The target is a DUF1922 domain-containing protein from a Candidatus Bathyarchaeota archaeon.

Target sequence: MKKGKGFRKRGLNVTITHIVRCIRCGELLLAKNEQETRTCPYCGNRILIEKTQKVASAQSAYEASVLLRKMKEETAARKNLTADRGS

Starting nanobody, numbered sequentially along its chain: QVQLVESGGGLVQPRGSLRLSCAASGFTIRYVLMSWYRQAPGKEREMVSTIGVLPGSTNYSDSVKGRFTISRDNAKNTVYLHMNSLKPEDTAVYYCNAKTPNKSPWGQGTQVTVSS

Folding the sequences together gives this model.
């Protein structure tokens, strides 16, 4: 019968924002849970959100942005250490 | 192997208090979205509270707002649900959930019973 197609069972309206990795260039970027695709701002590749690696999730775009920044800083620090030791 | 274990449930009188714990293993909760849900007999599981990673990043359902407090202790890798002013309608199995990469694990649940 008319069973709650439009009915929401989650007492909270929490919007999930993911941090995903572009399969073409490896860069991290944000994607909202409801998006189907996104164009990578670094290399131009069209990303299918459902098929891509989700490396973190947050309950707001702002929170996801803070996480993304921390992850990029950690990656940059790791690369510097590797370069110093590789020479 | 990612695992969540809830504890702290029990039988309590109305207006009483309980603290539930959700201990995580196999991953660190530091940057993970954590949630508490509950399911009463014959009802669907409902979200009760969520906690993100930033200070003050908490949400509560209207039915528990002002009575329950979610918190996290990253050093102990544990999330808590402090329940005050308990009512018979809070009787349910309480589950915690984590949004980890590529998975959303659940614990086995802990029973909370508020008697008249």
């Amino acid at each position: 019968m008319k069973k709650g197609k439009g009915f929401r069972k989650r007492g909270l309206n929490v919007t999930i924002t993911h941090i995903v990795r572009c399969i073409r260039c490896g860069e991290l970027l944000l994607a909202k849970n409801e998006q189907e695709t996104r164009t990578c701002p670094y290399c131009g590749n069209r990303i299918l959100i459902e098929k891509t690696q989700k490396v973190a999730s947050a309950q707001s775009a702002y929170e996801a942005s803070v996480l993304l920044r921390k992850m990029k800083e950690e990656t940059a620090a790791r690369k510097n250490l590797t370069a110093d030791r590789g020479s | 192997q990612v695992q969540l274990v809830e504890s702290g449930g029990g039988l309590v009188q109305p207006r009483g208090s309980l603290r539930l714990s959700c201990a995580a293993s196999g991953f660190t909760i530091r940057y993970v979205l954590m949630s508490w849900y509950r399911q009463a007999p014959g009802k669907e599981r409902e979200m009760v509270s969520t906690i993100g990673v930033l200070p003050g990043s908490t949400n509560y359902s209207d039915s528990v707002k002002g009575r329950f407090t979610i918190s996290r202790d990253n050093a102990k890798n544990t999330v808590y649900l402090h329940m005050n002013s308990l009512k018979p309608e809070d009787t349910a199995v309480y589950y915690c959930n984590a949004k980890t990469p590529n998975k959303s694990p659940w614990g086995q649940g802990t029973q909370v019973t508020v008697s008249s």

Every structure and binding outcome below comes from computation rather than experiment.

## Step 1: L33→Q

In the starting design, our first incumbent, CDR1 residue L33 rests against target Q59. According to the prediction, the L33→Q variant binds worse than the incumbent. The model cannot place it reliably on the target. Glutamine is similar in size to leucine but polar, which suggests a preference for a nonpolar side chain.

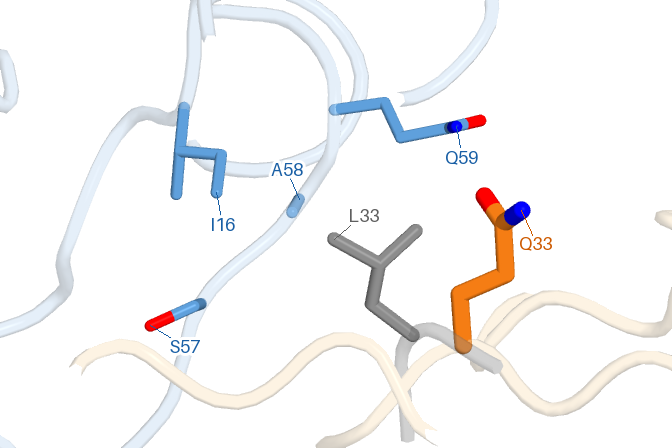
L33→Q, with the old side chain gray, the new one orange, and target I16, S57, A58 and Q59 blue. Throughout, dashed lines are the polar contacts of just the one model drawn; only those that persist from model to model count as bonds in the text.

## Step 2: L33→H and K99→A

Histidine replaces the leucine beside target Q59, and alanine replaces CDR3 residue K99, which touches target S57. Following these swaps, the target is expected to be bound less well than by the incumbent. No dependable pose emerges. Either the polar ring or the loss of lysine's long chain could be responsible.

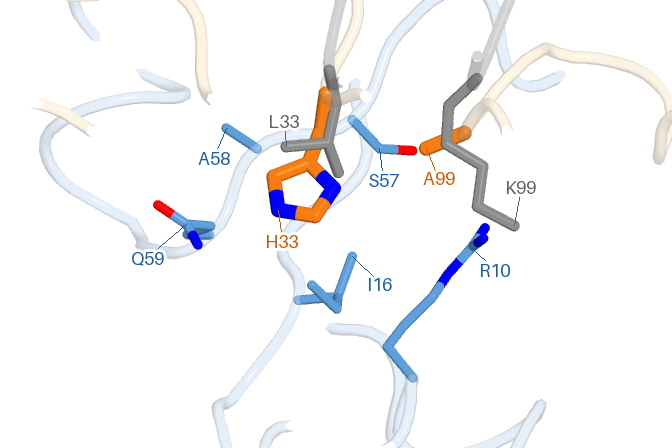
L33→H and K99→A near target R10, I16, S57 and Q59.

## Step 3: Y31→M and V32→W

In CDR1, Y31 lies against target helix residues L67 and K70, while V32 makes no lasting contact. When the double variant is set against the incumbent, its predicted binding is superior, and both swaps are carried forward.

Binder M31 nestles against target A56, L67 and M71, and W32 lies along target K54, V55, A56 and S57. The backbones of binder M31 and L33 now hydrogen-bond to that of target S57. Binder T50 also reaches target V14, although P101 leaves target V55. Flexible methionine and tryptophan's broad ring may together seat CDR1 against the target strand, but their contributions cannot be separated.

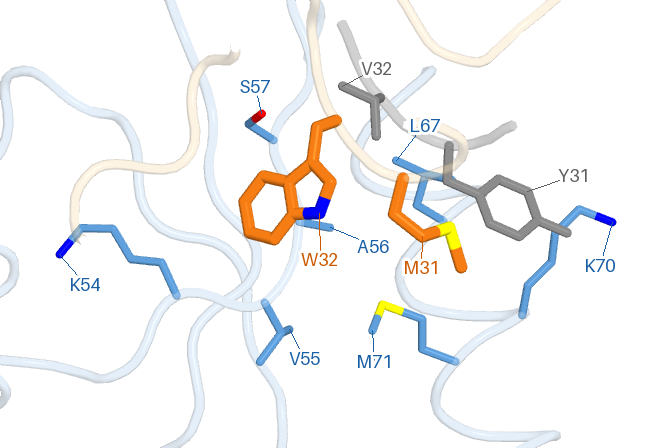
Y31→M and V32→W with target K54 through S57, L67, K70 and M71.

## Step 4: S57→R

The binder's own S57, in CDR2, hydrogen-bonds to target Q59 and E63. With S57→R, the binder should bind less avidly than the incumbent, by the model's estimate.

Arginine keeps the backbone bond to target Q59 and leans on target Y62 and E63, but serine's side-chain bonds vanish. Binder L33 also loses a hydrogen bond to target S57, and binder S61 loses touch with target L12. A well-placed hydroxyl seems worth more here than a positive charge near glutamate.

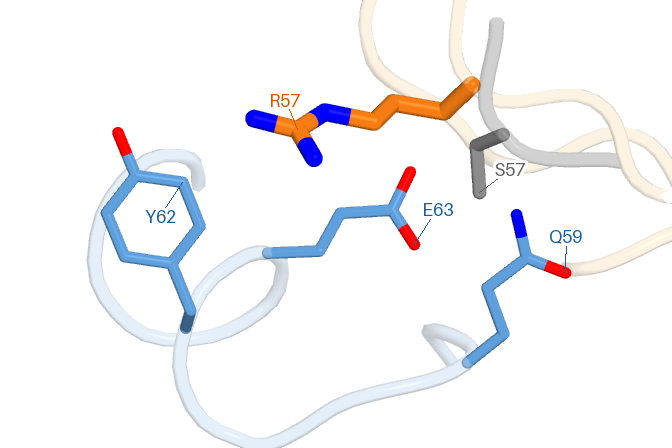
Binder S57→R beside target Q59, Y62 and E63.

## Step 5: L54→F and N102→H

CDR2 residue L54 touches target E63 and V66, with a backbone hydrogen bond to the former, while CDR3 residue N102 only grazes target T52. According to the prediction, the variant binds about as well as the incumbent, which stays.

Binder F54 meets target V66, L67 and K70 but gives up E63, and binder H102 finds no steady partner. The ring may simply trade one set of helix contacts for a comparable one.

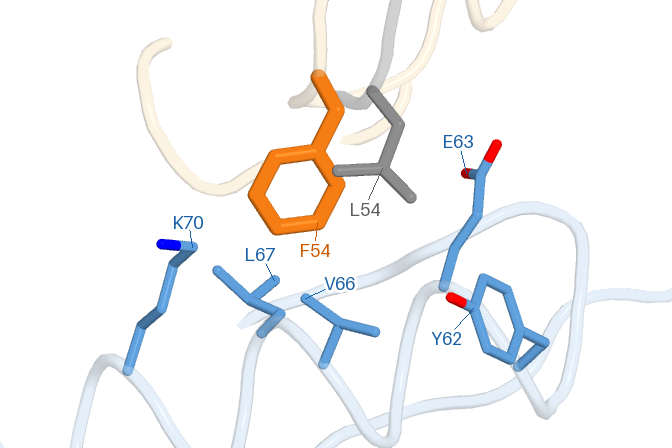
L54→F with target E63, V66, L67 and K70.

## Step 6: W32→R and L33→G

Binder W32 covers target K54 through S57, while L33 touches target S57 and Q59 and hydrogen-bonds to the former through its backbone. Following these swaps, predicted binding is far weaker than the incumbent's. The variant has no trustworthy pose. Removing neighbouring hydrophobic side chains probably deprives CDR1 of much of its packing surface.

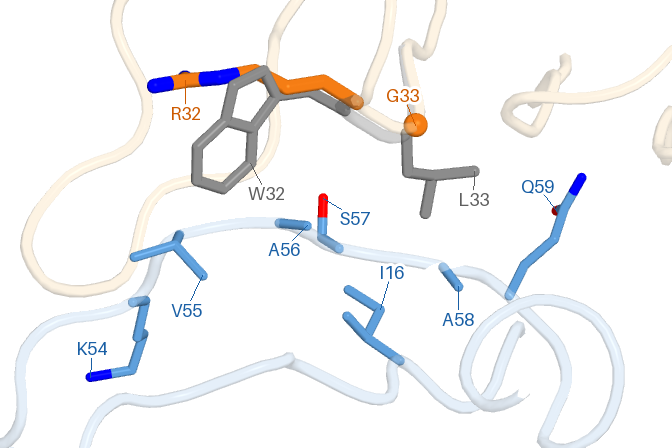
W32→R and L33→G overlaid on the incumbent's pose, with target I16 and K54 through Q59.

## Step 7: T50→S and L54→K

In CDR2, T50 contacts target L12 and V14 and hydrogen-bonds to target Q59, while L54 sits on target E63 and V66. Set against the incumbent, the variant shows far inferior computed binding. Its placement is uncertain. Serine drops a methyl group and lysine puts a charge in place of a nonpolar branch, so either could weaken hydrophobic packing.

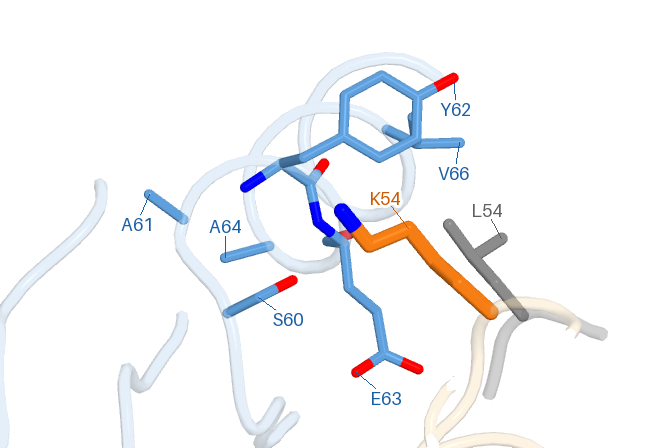
L54→K overlaid on the incumbent's pose, near target Y62, E63 and V66.

## Step 8: G52→L and T58→I

Both CDR2 residues brush target Q59, and G52 also skims target E63. The binder with these swaps is expected to bind far less avidly than the incumbent. No reliable complex results, and such faint original contacts do not explain the loss. Glycine may be needed for lack of room, or for a backbone shape that other residues resist.

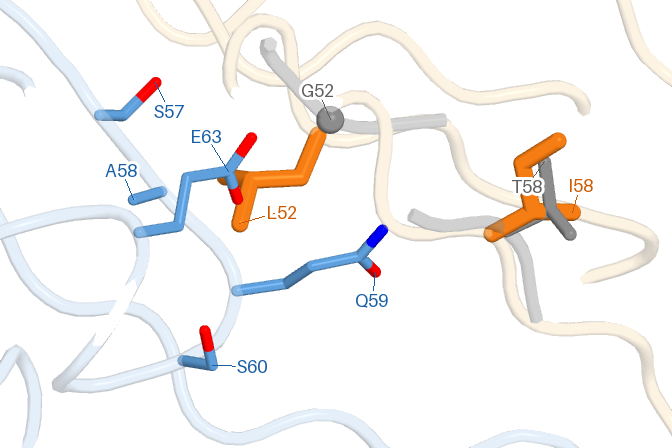
G52→L and T58→I overlaid on the incumbent's pose, near target Q59, S60 and E63.

## Step 9: W32→V and L33→Y

Binder W32, spread along target K54 through S57, reverts to valine, and L33, against target S57 and Q59, becomes tyrosine. After these swaps, the target is predicted to be bound far worse than by the incumbent. The model settles on no clear arrangement. Valine cannot span what tryptophan covers, and tyrosine may be too bulky for its site.

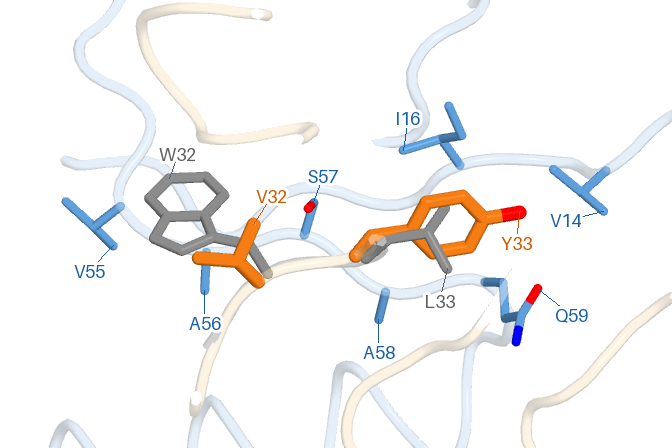
W32→V and L33→Y overlaid on the incumbent's pose, with target V14, I16 and V55 through Q59.

## Step 10: L33→G

This swap alone removes the binder side chain that meets target S57 and Q59. Compared with the incumbent, the variant's modelled binding is far inferior. It lacks a credible pose, although glycine could in principle make the same backbone bonds. The side chain probably fills space and steadies the backbone. Since L33→G suffices for a large loss, step 6 says little about W32→R.

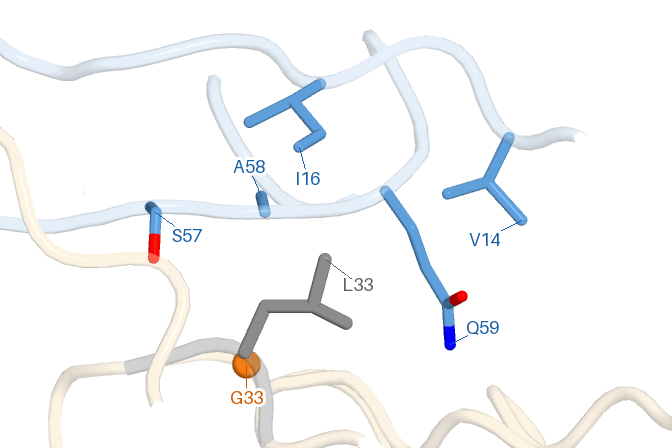
L33→G overlaid on the incumbent's pose, with target V14, I16, S57 and Q59.

## Step 11: L33→V

The same leucine, against target S57 and Q59, now becomes valine. In the model, this binder should bind more avidly than the incumbent, and it becomes the new incumbent.

Binder V33 touches target I16 and A58 as well as S57 and Q59. It keeps a backbone hydrogen bond to target S57, though not the backbone-to-backbone one. Binder T50 loses target V14, and binder L54 loses its bond to target E63. A compact, β-branched side chain apparently fits snugly enough to outweigh these losses.

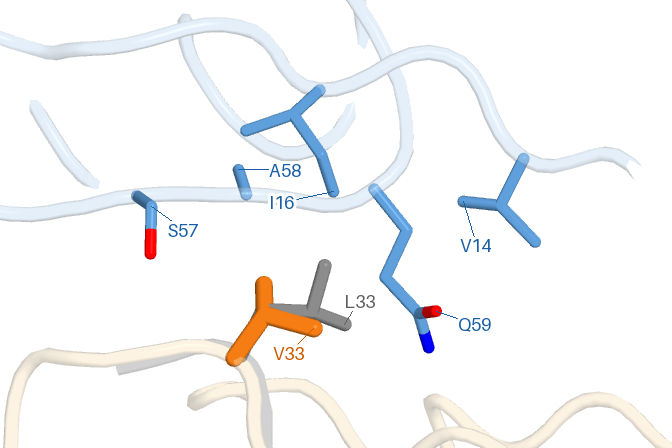
L33→V among target V14, I16, S57, A58 and Q59.

## Step 12: G52→L and K99→F

Binder G52 grazes target Q59, while K99 now rests on target I16 and makes a backbone hydrogen bond with target S57. According to the prediction, the variant binds far worse than the incumbent. Its contacts cannot be assigned with confidence. G52→L, shared with step 8, is a suspect, but a rigid ring may also be a poor substitute for flexible lysine.

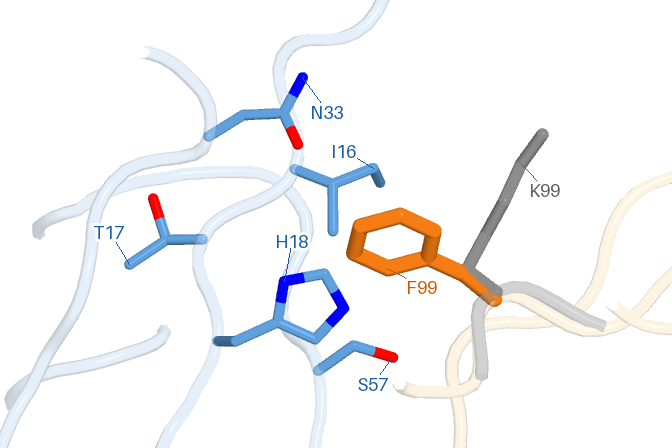
K99→F overlaid on the incumbent's pose, near target I16, H18 and S57.

## Step 13: T50→K and K99→R

Binder T50 hydrogen-bonds to target Q59, and K99 engages target I16 and S57. Following these swaps, the target is expected to be held far more weakly than by the incumbent. No convincing pose is found. Lysine may be too long for threonine's place, and arginine, though it keeps the charge at binder position 99, has a broader tip.

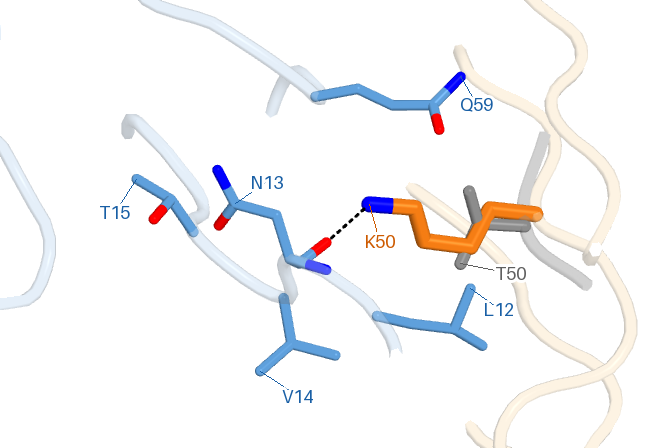
T50→K near target L12, V14 and Q59.

## Step 14: N102→T

In the incumbent, N102 has no persistent contact with the target. When the N102→T variant is set against it, predicted binding is essentially indistinguishable, and the swap is not kept. Threonine likewise finds no partner, so this position probably contributes little.

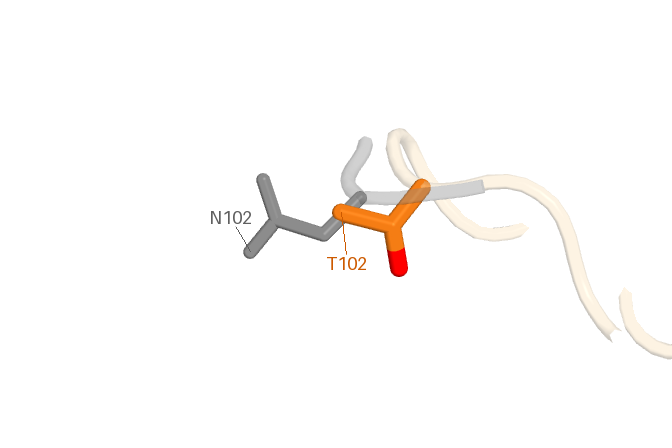
N102→T, with no target residue near enough to draw.

## Step 15: I51→L and G52→L

These adjacent CDR2 residues make only glancing contact with target Q59. With leucine at both, the binder is predicted to bind far less avidly than the incumbent. The pose is unresolved. Every variant containing G52→L has fared badly, which points to a need for glycine, although that swap is never tested alone.

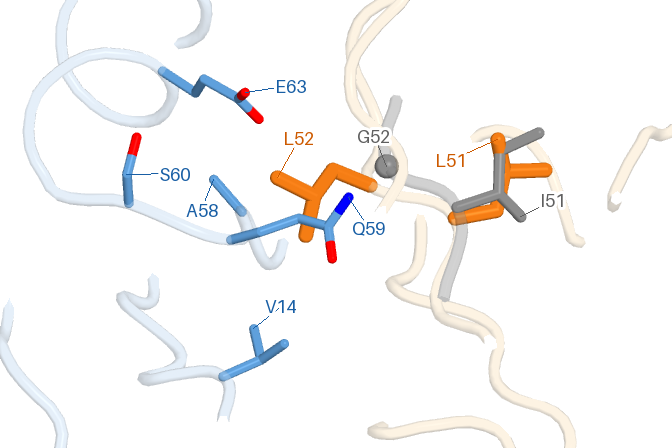
I51→L and G52→L overlaid on the incumbent's pose, near target V14, Q59 and E63.

## Step 16: V33→G and K99→L

Binder V33 contacts target I16 and S57 through Q59, while K99 engages target I16 and S57. According to the prediction, the variant binds far worse than the incumbent.

Binder G33 makes only a backbone-to-backbone bond with target S57. Binder L99 still touches target I16 but loses its hydrogen bond, and new contacts between binder V53 and target E63 do not compensate. Lost packing at binder position 33 is a likely cause, as in step 10, though K99→L may contribute.

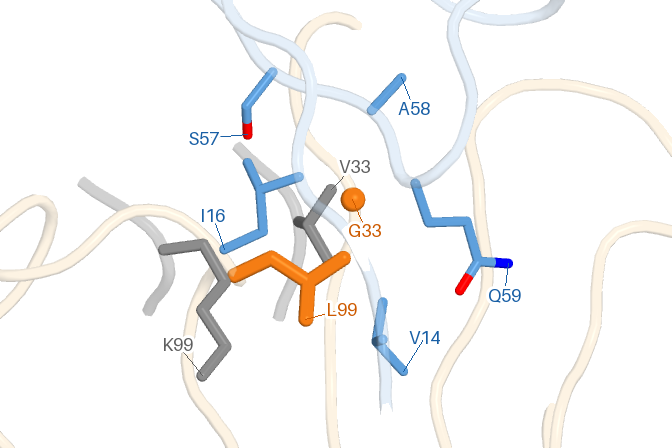
V33→G and K99→L with target I16, S57, A58 and Q59.

## Step 17: T50→V and P101→Q

Binder T50 hydrogen-bonds to target Q59, and CDR3 residue P101 touches target K54. Following these swaps, the target is predicted to be bound better than by the incumbent, and both are kept.

Binder V50 exchanges the hydrogen bond for packing against target L12 and Q59. Binder Q101 stays on target K54, while its neighbour T100 gains a backbone hydrogen bond with target H18. Valine offers threonine's shape in nonpolar form, which may suit the nearby leucine, and removing proline may let CDR3 adjust. Either could explain the gain.

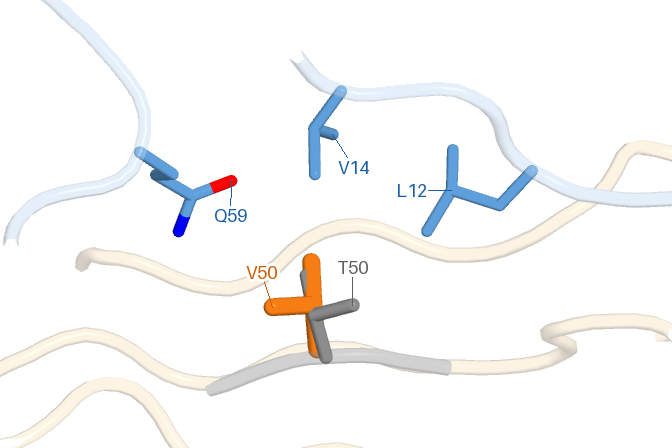
T50→V beside target L12, V14 and Q59.

## What the target wants

The best design overall carries Y31→M, V32→W, L33→V, T50→V and P101→Q. Its interface is modelled with confidence, and its predicted binding is far better than the starting design's.

Final sequence: QVQLVESGGGLVQPRGSLRLSCAASGFTIRMWVMSWYRQAPGKEREMVSVIGVLPGSTNYSDSVKGRFTISRDNAKNTVYLHMNSLKPEDTAVYYCNAKTQNKSPWGQGTQVTVSS

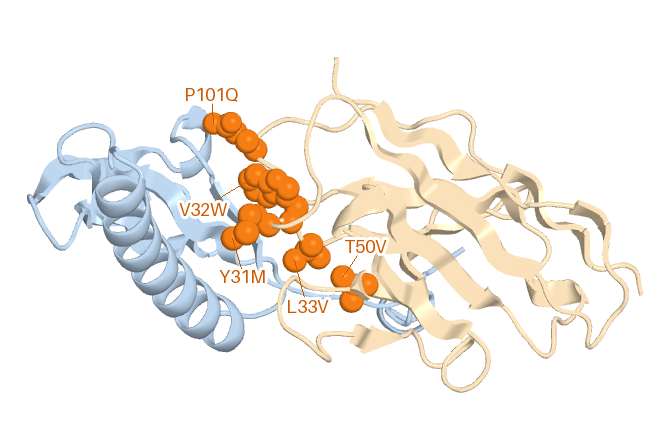
The final complex, with the target pale blue, the binder pale orange and side chains that differ from the start as orange spheres.

The predictions favor a hydrophobic CDR1 lying along target K54 through Q59, with backbone hydrogen bonds to target S57. Binder M31 and W32, favored as a pair, reach the target helix and cover the strand. Binder position 33 does best with compact, nonpolar valine. Glutamine and glycine lose ground there, as do combinations containing histidine or tyrosine.

In CDR2, the predictions favor small, polar S57 for bonding to target Q59 and E63, and probably glycine at position 52. Nonpolar binder V50, facing target L12, is favored together with Q101 in CDR3. Binder K99, which finally engages target I16, H18 and S57, seems worth keeping, though it is only ever changed alongside another residue. Binder position 54 appears to accept leucine or phenylalanine against the helix, and position 102 matters little.

The predictions discourage stripping side chains from CDR1 and, more tentatively, crowding binder position 52 or placing long, positively charged residues at binder positions 50, 54 and 57.